The starting design was a 64-residue minibinder set against a bacterial DUF3806 domain-containing protein. All structures and binding outcomes described here were predicted computationally, not measured.

Target sequence: MSTALDDVVSTAKRAVTTFHERSNNGLDFSEESLSIVEEMLAEASDYVGEMPQSQVSGLVQLLGCYILEVARATYGGEYAWIDDTRGPVLVVGEPETHIAISTWDKVRGRLSGDTADNIPFFYQGFAEMARKRPPGQRTLFV

Starting design: GWLPFRVPVPWRRKDGRVETFRFSVLVPIPDADLPDGERREAEEDAYRQALAAAAFGEERFRRQ

Structure prediction before any mutation:
């Protein structure tokens, strides 16, 4: 039985092997490694217009799932699916809270060259709330 | 449903350059069947939750 968990975890591990040379083996599922993801996306954005759509989608899924696994490795939680193009969502803190993060659209935005979609800044908002888990909070970071 | 809340967050670097990052969250839309007073309170609470999340993100990021 293939689950969202199995799909996200295998994709995140594939990101590590796929990018081991470009990241200088820096994709170690630490929160610190997300600055490396940001640097890789910034560089890729310089030539995204020359990429086949399949390559763009592959980068989005690989790095999007990697970010999700960094979050899950740090804060726990469960994956849920929202749709085929936006990817899975990680939800932490249930039932007391619902603190969630969706990463594929953010990676897509950053890859397109929009620096306002800074990966460490985006992640840090989720991480701060995931650490505090305010009772009754229901928020999805997108 | 969900209510989007998006805020540009400016950040000035030591070299004087300003970067603007996007804070973006979705918060739950209150049940449409709620009485108007309860609906307004739920909407205000959702707005406060989004602002609290934005404030936490801005403070934490600056300390990096």
């Amino acid at each position: 039985m293939s689950t969202a968990l199995d799909d996200v975890v295998s994709t995140a591990k594939r990101a590590v092997t796929t990018f081991h040379e470009r990241s200088n083996n820096g994709l170690d599922f630490s929160e610190e490694s997300l600055s490396i993801v940001e640097e890789m996306l910034a560089e890729a954005s310089d030539y995204v217009g020359e990429m086949p759509q399949s390559q763009v989608s592959g980068l989005v899924q690989l790095l999007g799932c990697y970010i999700l696994e960094v979050a899950r490795a740090t804060y726990g939680g469960e994956y849920a699916w929202i749709d085929d193009t936006r990817g899975p969502v990680l939800v932490v803190g249930e039932p007391e809270t619902h603190i969630a993060i969706s990463t594929w659209d953010k990676v897509r935005g950053r890859l397109s060259g929009d620096t306002a979609d800074n990966i460490p800044f985006f992640y840090q908002g989720f991480a701060e709330m995931a650490r505090k888990r305010p009772p009754g909070q229901r928020t999805l970071f997108v | 449903g969900w209510l989007p809340f998006r805020v540009p967050v400016p950040w000035r670097r030591k070299d004087g350059r300003v970067e603007t990052f996007r804070f973006s969250v979705l918060v739950p839309i209150p049940d449409a069947d709620l009485p108007d007073g309860e609906r307004r309170e739920a909407e205000e609470d959702a707005y406060r939750q989004a602002l609290a999340a934005a404030a936490f993100g801005e403070e934490r990021f600056r300390r990096q």

The binder's second strand ran along the target's C-terminal strand, with backbone hydrogen bonds from binder Ser24 and Leu26 to target Val142 and Leu140. Binder Arg22 reached an acidic target loop, while binder Val9, Phe21, Phe23 and Phe61 gathered around target Phe121. The binder's helix lay across target Gln124, Glu128, Met129, Lys132 and Gln137. Each mutant was made from, and compared with, the best binder up to that point, termed the parent.

## Arg22Lys + Ala53Ser

Arg22, in the second strand, formed salt bridges with target Asp114 and Asp117 and a backbone hydrogen bond with Ala116; helical Ala53 touched target Met129. Arg22Lys + Ala53Ser was predicted to have a neutral influence on binding, and the parent was kept. Lys22 preserved the bridges and the backbone bond, while Ser53 only grazed Met129. Conserving positive charge at one site and small size at the other probably made the pair tolerable.

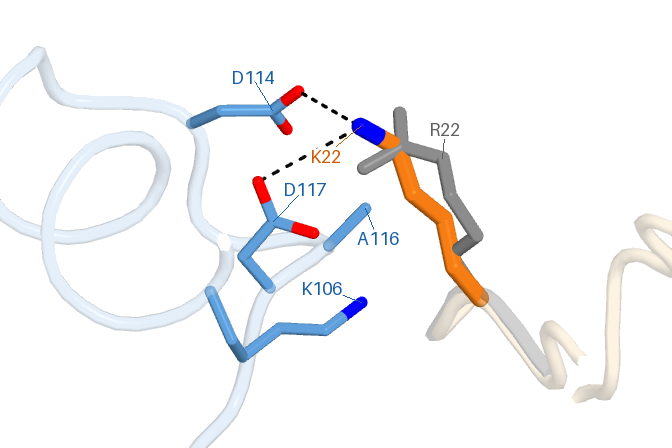
Arg22Lys beside target Lys106, Asp114, Ala116 and Asp117, with the old side chain gray, the new one orange and target residues blue. In every panel, a dashed line is a polar contact in that particular model; some don't hold up in repeat predictions, and the text doesn't count them.

## Phe21Arg + Val25Met

On the same strand, Phe21 rested against target Asn118 and Phe121, and Val25 against target Thr139 and Phe141. The mutant was computed to bind less strongly than the parent. Both new side chains kept those partners, while target Phe121 gained binder Trp11 and lost binder Phe61. A charge beside an aromatic patch, or the loss of a strand-favoring valine, could explain the decline.

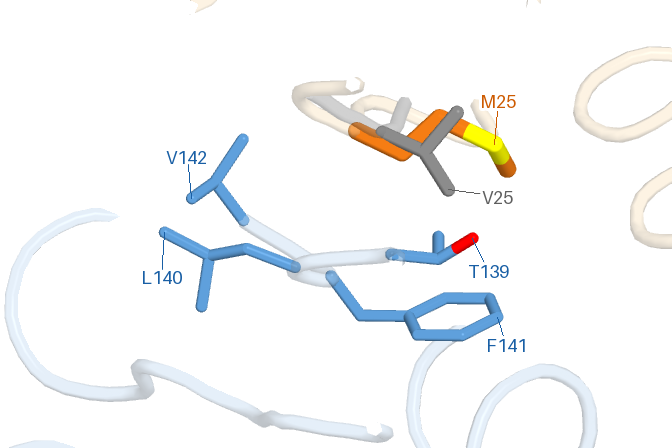
Val25Met with target Thr139, Leu140, Phe141 and Val142.

## Arg60Tyr

Helical Arg60 touched target Gln124 and formed a salt bridge with Glu128, close to the like charge of target Arg131. The Arg60Tyr substitution reduced predicted affinity. The mutant could not be placed reliably on the target, so loss of the salt bridge was only a possible cause.

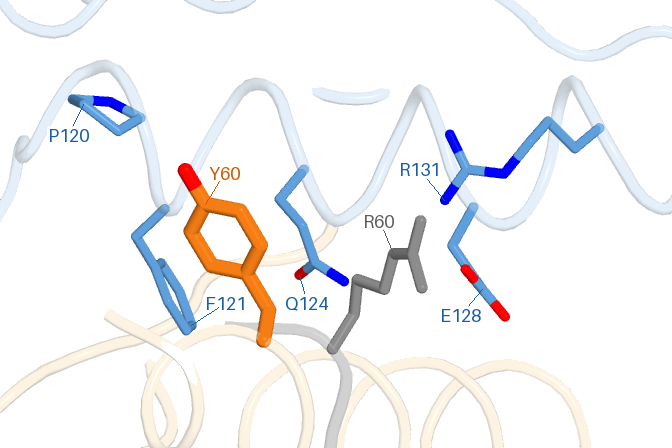
Arg60Tyr laid onto the parent's pose, near target Phe121, Gln124, Glu128 and Arg131.

## Arg22Trp

Arg22Trp replaced the binder side chain that bridged target Asp114 and Asp117. According to the prediction, the mutant bound far worse than the parent. No dependable bound arrangement emerged. Given the tolerance of lysine, the acidic loop probably needed a positive partner, which a bulky, neutral indole could not supply.

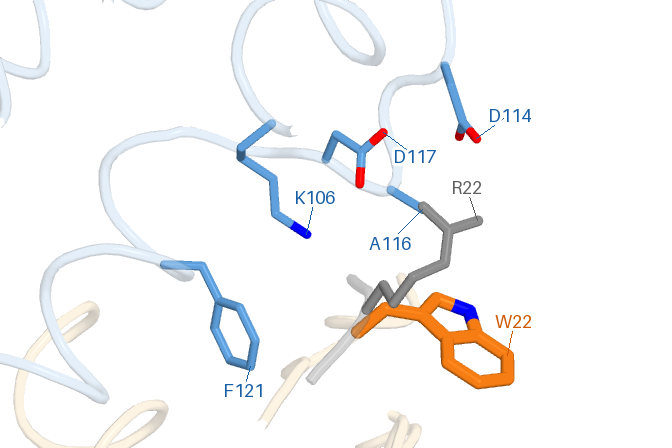
Arg22Trp laid onto the parent's pose, near target Lys106, Asp114, Ala116 and Asp117.

## Phe21Val + Phe61Leu

Strand residue Phe21 contacted target Asn118 and Phe121; helical Phe61 contacted target Pro120 and Phe121, and its backbone bonded to Gln124. The prediction flagged Phe21Val + Phe61Leu as possibly neutral for affinity, and the parent stayed. Val21 kept its partners, whereas Leu61 had no stable contact. Binder Trp11 reached target Asn118 and Phe121, and binder Arg63 bridged to target Glu128, perhaps compensating for the missing rings.

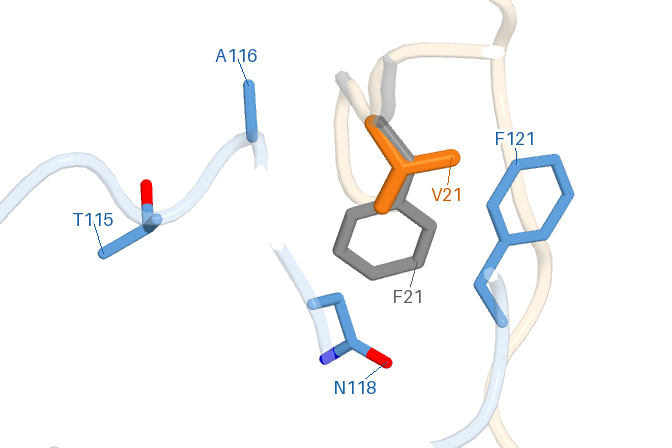
Phe21Val with target Thr115, Ala116, Asn118 and Phe121.

## Ser24Leu + Ala53Tyr

Strand residue Ser24 hydrogen-bonded to the backbone of target Val142, and helical Ala53 sat against target Met129. Carrying Ser24Leu + Ala53Tyr, the binder was impaired in modelled binding. It adopted another pose, with Leu24 pairing with target Arg138 and Leu140, and Tyr53 reaching target Ile82, Val89, His98 and Leu140. One or both larger side chains may not have fitted the original arrangement.

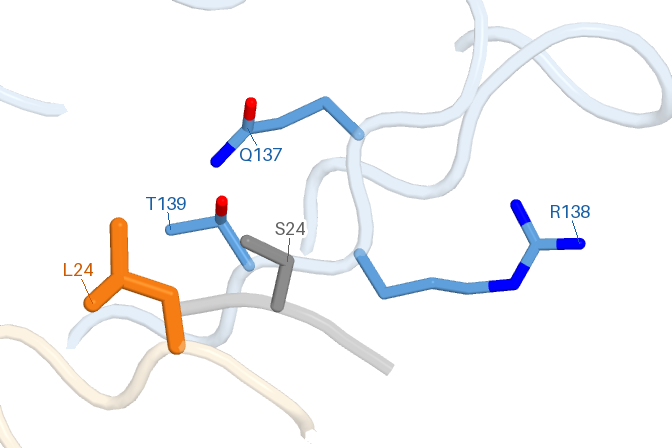
Ser24Leu near target Gln137, Arg138 and Thr139, with the parent laid onto the new pose.

## Pro28Ala

Pro28, further along the second strand, leaned on target Arg138. Pro28Ala was predicted to favor binding, and the mutant became the parent. Ala28 kept the contact and added a backbone hydrogen bond with Arg138. Proline lacks an amide hydrogen, so supplying one probably allowed the pairing between binder and target strands to extend.

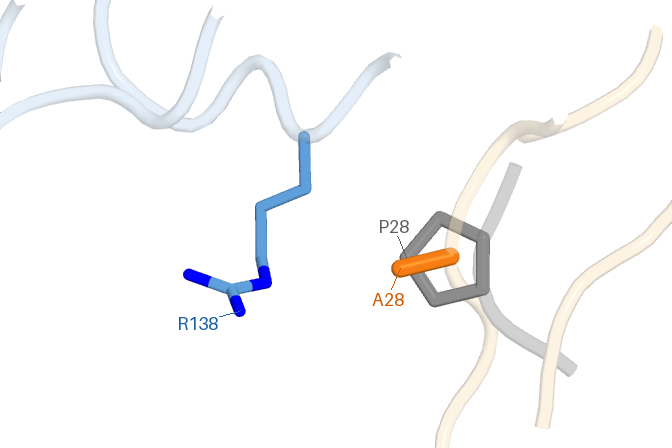
Pro28Ala beside target Arg138.

## Ala52Leu + Arg60Tyr

In the helix, Ala52 had no consistent target contact, and Arg60 bridged to target Glu128 near Arg131. The mutant was computed to bind more strongly than the parent, and both mutations were carried forward. Leu52 reached target Pro134 and Tyr60 lay against target Gln124, although binder Phe23 loosened from target Phe141 and binder Gln49 lost a hydrogen bond to target Gln137. Since Arg60Tyr alone had been unfavorable, the new hydrophobic contact at position 52 was a plausible contributor. However, Ala52Leu was not tested alone, and the parent had since acquired Ala28.

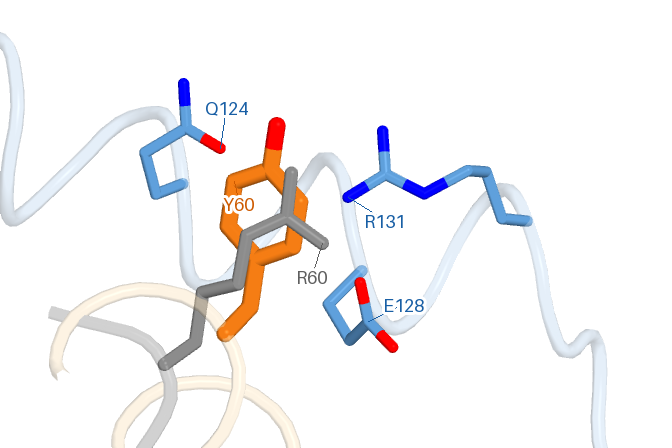
Arg60Tyr with target Gln124, Glu128 and Arg131.

## Phe21Tyr + Arg22Leu

Binder Phe21 touched target Asn118 and Phe121, while its neighbor Arg22 engaged the acidic loop. Phe21Tyr + Arg22Leu greatly reduced predicted affinity. The binder shifted, bringing Tyr21 to target Leu140 and Val142, and Leu22 to target Thr139 and Phe141. Removing the charge at position 22 probably released an anchor, though the tyrosine may also have contributed.

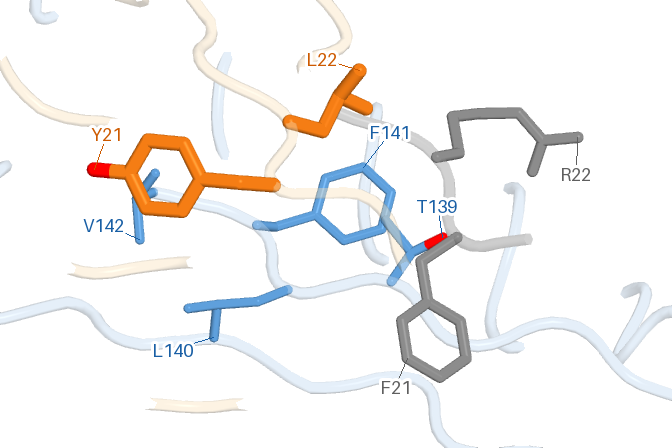
Phe21Tyr + Arg22Leu near target Thr139 to Val142, with the parent laid onto the new pose.

## Val7Phe + Pro35Ser

Neither Val7, in the binder's first strand, nor Pro35, in a loop, made lasting contact with the target. According to the prediction, Val7Phe + Pro35Ser bound better than the parent, which it replaced. The new residues likewise had no regular target partner, so the contacts did not explain the gain.

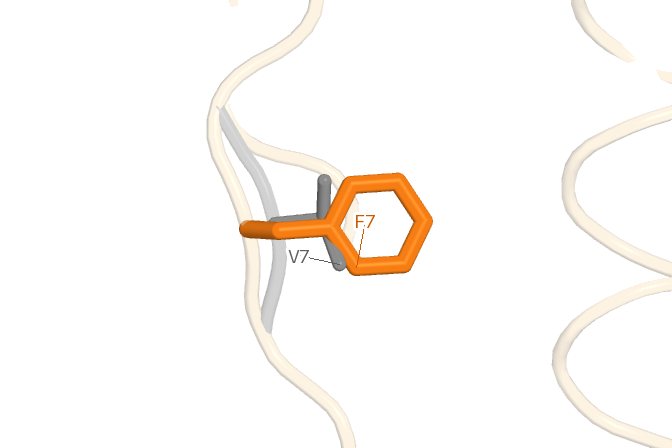
Val7Phe, with no target residue close enough to be drawn.

## Arg63Glu

Arg63, at the end of the binder's helix, only brushed target Glu128. Arg63Glu was flagged as possibly leaving predicted affinity unchanged, and was not retained. Glu63 made no persistent contact, suggesting that the position was too peripheral for charge reversal to matter.

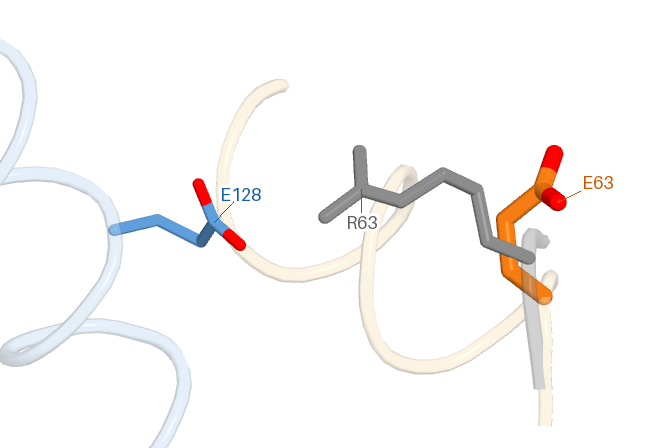
Arg63Glu near target Glu128.

## Ala53Val

In this parent, helical Ala53 sat against target Phe141. Carrying Ala53Val, the binder was impaired in computed binding. Val53 touched both Met129 and Phe141 of the target, but binder Leu52 lost target Pro134, and the bonding of binder Gln49 to target Gln137 was rearranged. The branched side chain, also less suited to a helix, may have crowded a close approach between the proteins.

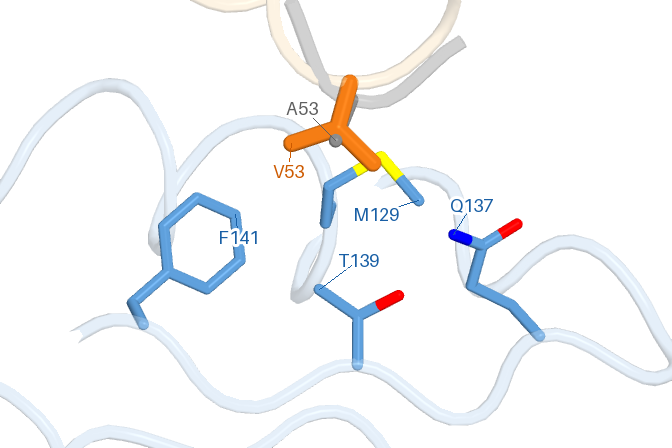
Ala53Val with target Met129, Gln137, Thr139 and Phe141.

## Phe56Trp

Helical Phe56 lay among target Glu128, Met129, Lys132 and Pro134. Phe56Trp had a neutral influence on predicted binding, and phenylalanine was kept. Trp56 touched the same residues, so this surface apparently accommodated a larger ring without rewarding it.

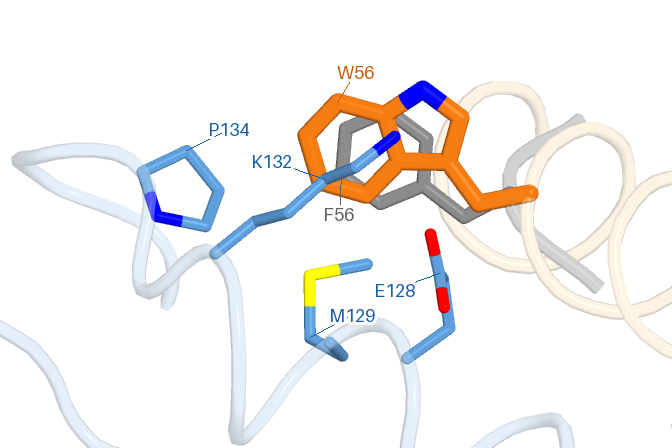
Phe56Trp with target Glu128, Met129, Lys132 and Pro134.

## Phe23Pro

Phe23, within the second strand, now made only glancing contact with target Phe121 and Phe141. The Phe23Pro mutant was expected to bind far less strongly than the parent. Pro23 touched target Phe121, but binder Val9 lost that contact. Proline probably disturbed the binder's sheet, outweighing new contacts from binder Gln49 and Leu52 to target Thr139 and Met129.

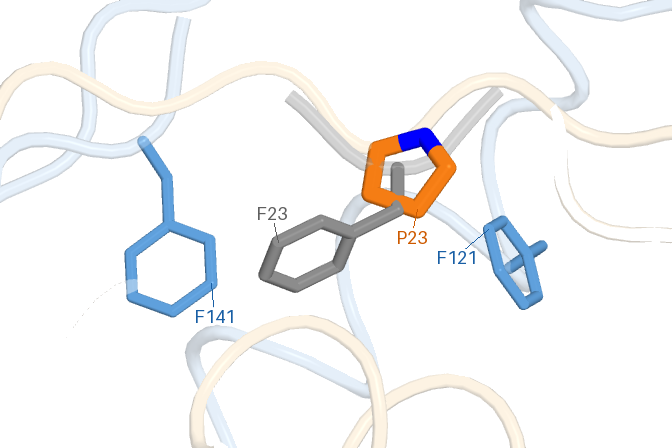
Phe23Pro with target Phe121 and Phe141.

## Leu26Val + Ala53Glu

Strand residue Leu26 covered target Leu140 and Val142, and helical Ala53 met target Phe141. Leu26Val + Ala53Glu sharply reduced modelled affinity. Val26 kept the backbone bond to Leu140 but lost the side-chain packing, Glu53 lay against target Met129, and binder Gln49 let go of target Gln137 and Arg138. Shorter reach at position 26 and a charge in hydrophobic surroundings at position 53 were both plausible causes.

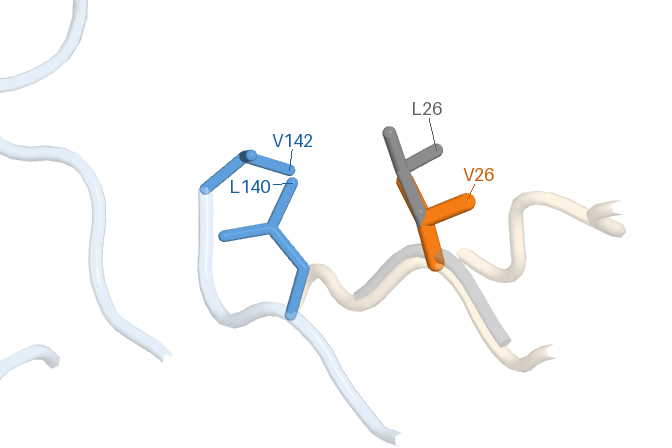
Leu26Val with target Leu140 and Val142.

## Arg22Glu + Gln49Arg

Binder Arg22 paired with target Asp114 and Asp117, while helical Gln49 hydrogen-bonded to target Gln137 and Arg138. According to the prediction, the mutant bound far worse than the parent. In an altered pose, Glu22 moved to target Gln137 through Leu140, and Arg49 took over the aspartates. The acidic loop seemingly repelled the glutamate and attracted the new arginine instead.

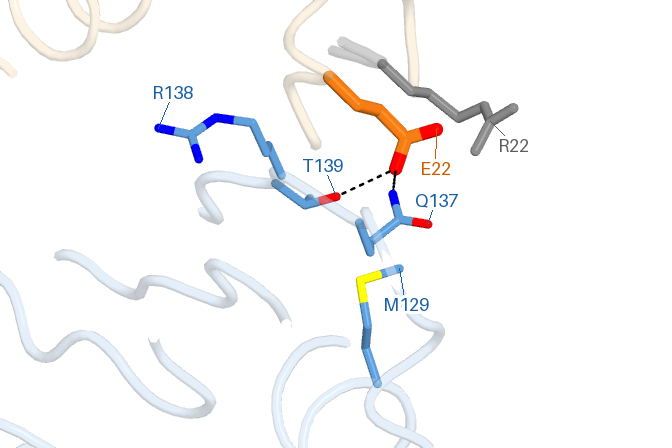
Arg22Glu near target Met129, Gln137, Arg138 and Thr139, with the parent laid onto the new pose.

## Phe23Val

Phe23Val replaced the binder ring that skimmed target Phe121 and Phe141. The prediction flagged a possible affinity gain, and the mutant became the parent. Val23 settled against Phe121, while binder Gln49, Leu52 and Glu59 gained contacts with target Thr139, Met129 and Glu128, respectively. Proline had produced several of the same contacts, so valine's advantage probably lay in combining compact size with a preference for strand geometry.

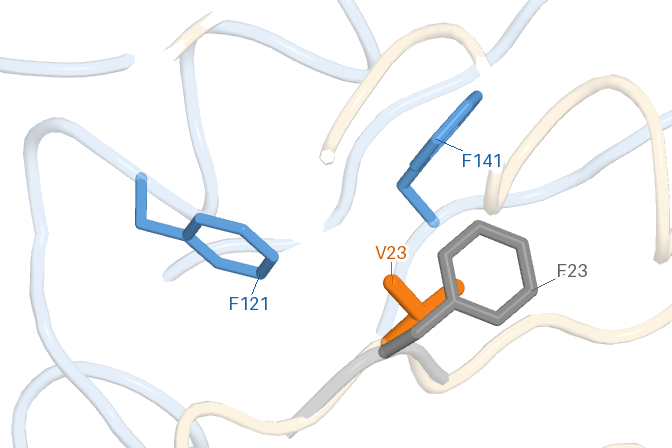
Phe23Val with target Phe121 and Phe141.

## Leu52Ala + Phe56Ala

On the helix, Leu52 touched target Met129 and Pro134, and Phe56 touched target Glu128, Met129 and Lys132. Carrying both alanines, the binder was impaired in predicted binding, and the parent stood. Ala52 scarcely reached Met129, Ala56 met target Gly125 and Glu128, and binder Glu59 and Tyr60 lost target Glu128 and Pro120, respectively. Reduced hydrophobic coverage was the likely cause, although the two mutations' shares could not be separated.

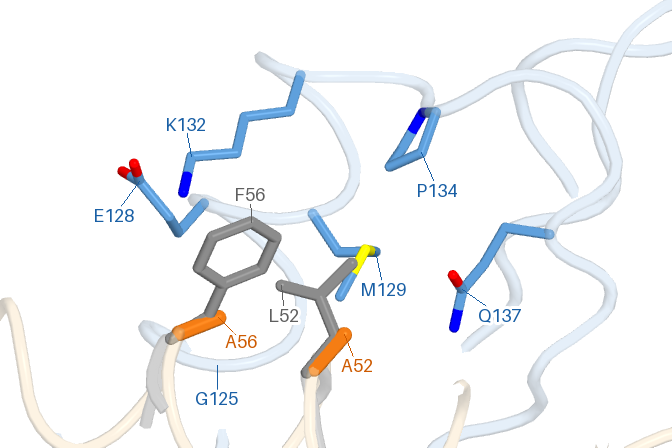
Leu52Ala + Phe56Ala with target Gly125, Glu128, Met129, Lys132 and Pro134.

## Final design and interface preferences

The best design carried Val7Phe + Phe23Val + Pro28Ala + Pro35Ser + Ala52Leu + Arg60Tyr. It was predicted to bind far better than the starting design, with a confidently modelled interface.

Final sequence: GWLPFRFPVPWRRKDGRVETFRVSVLVAIPDADLSDGERREAEEDAYRQALLAAAFGEEYFRRQ

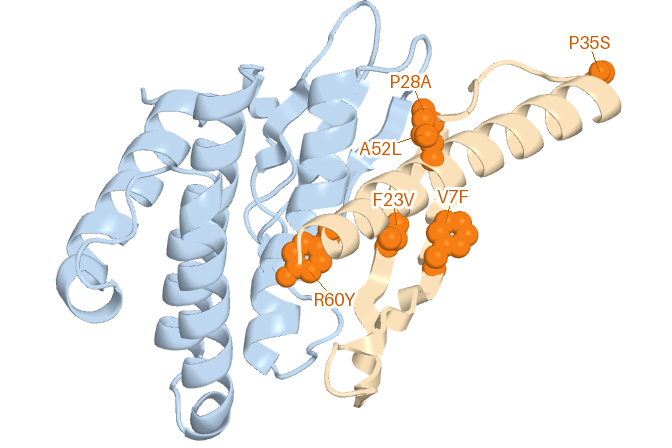
The final complex, with the target pale blue, the binder pale orange and side chains that differ from the start as orange spheres.

The predictions favored a binder strand paired through positions 24, 26 and 28 with target Val142, Leu140 and Arg138, and anchored by arginine or lysine at position 22 against target Asp114 and Asp117. Along that strand, valine at 23 and phenylalanine or valine at 21 suited target Phe121. Binder Ser24, Val25 and Leu26 were retained, although their replacements were tested only in pairs.

On the binder's helix, the predictions favored a small residue at 53, flanked by leucine at 52 and an aromatic ring at 56 over target Met129, with Gln49 supplying hydrogen bonds. Tyrosine at 60 depended on its context. They disfavored proline at 23 or 28, larger side chains at 53, trimming 52 and 56 together, and every tested mutant that removed the positive charge at 22.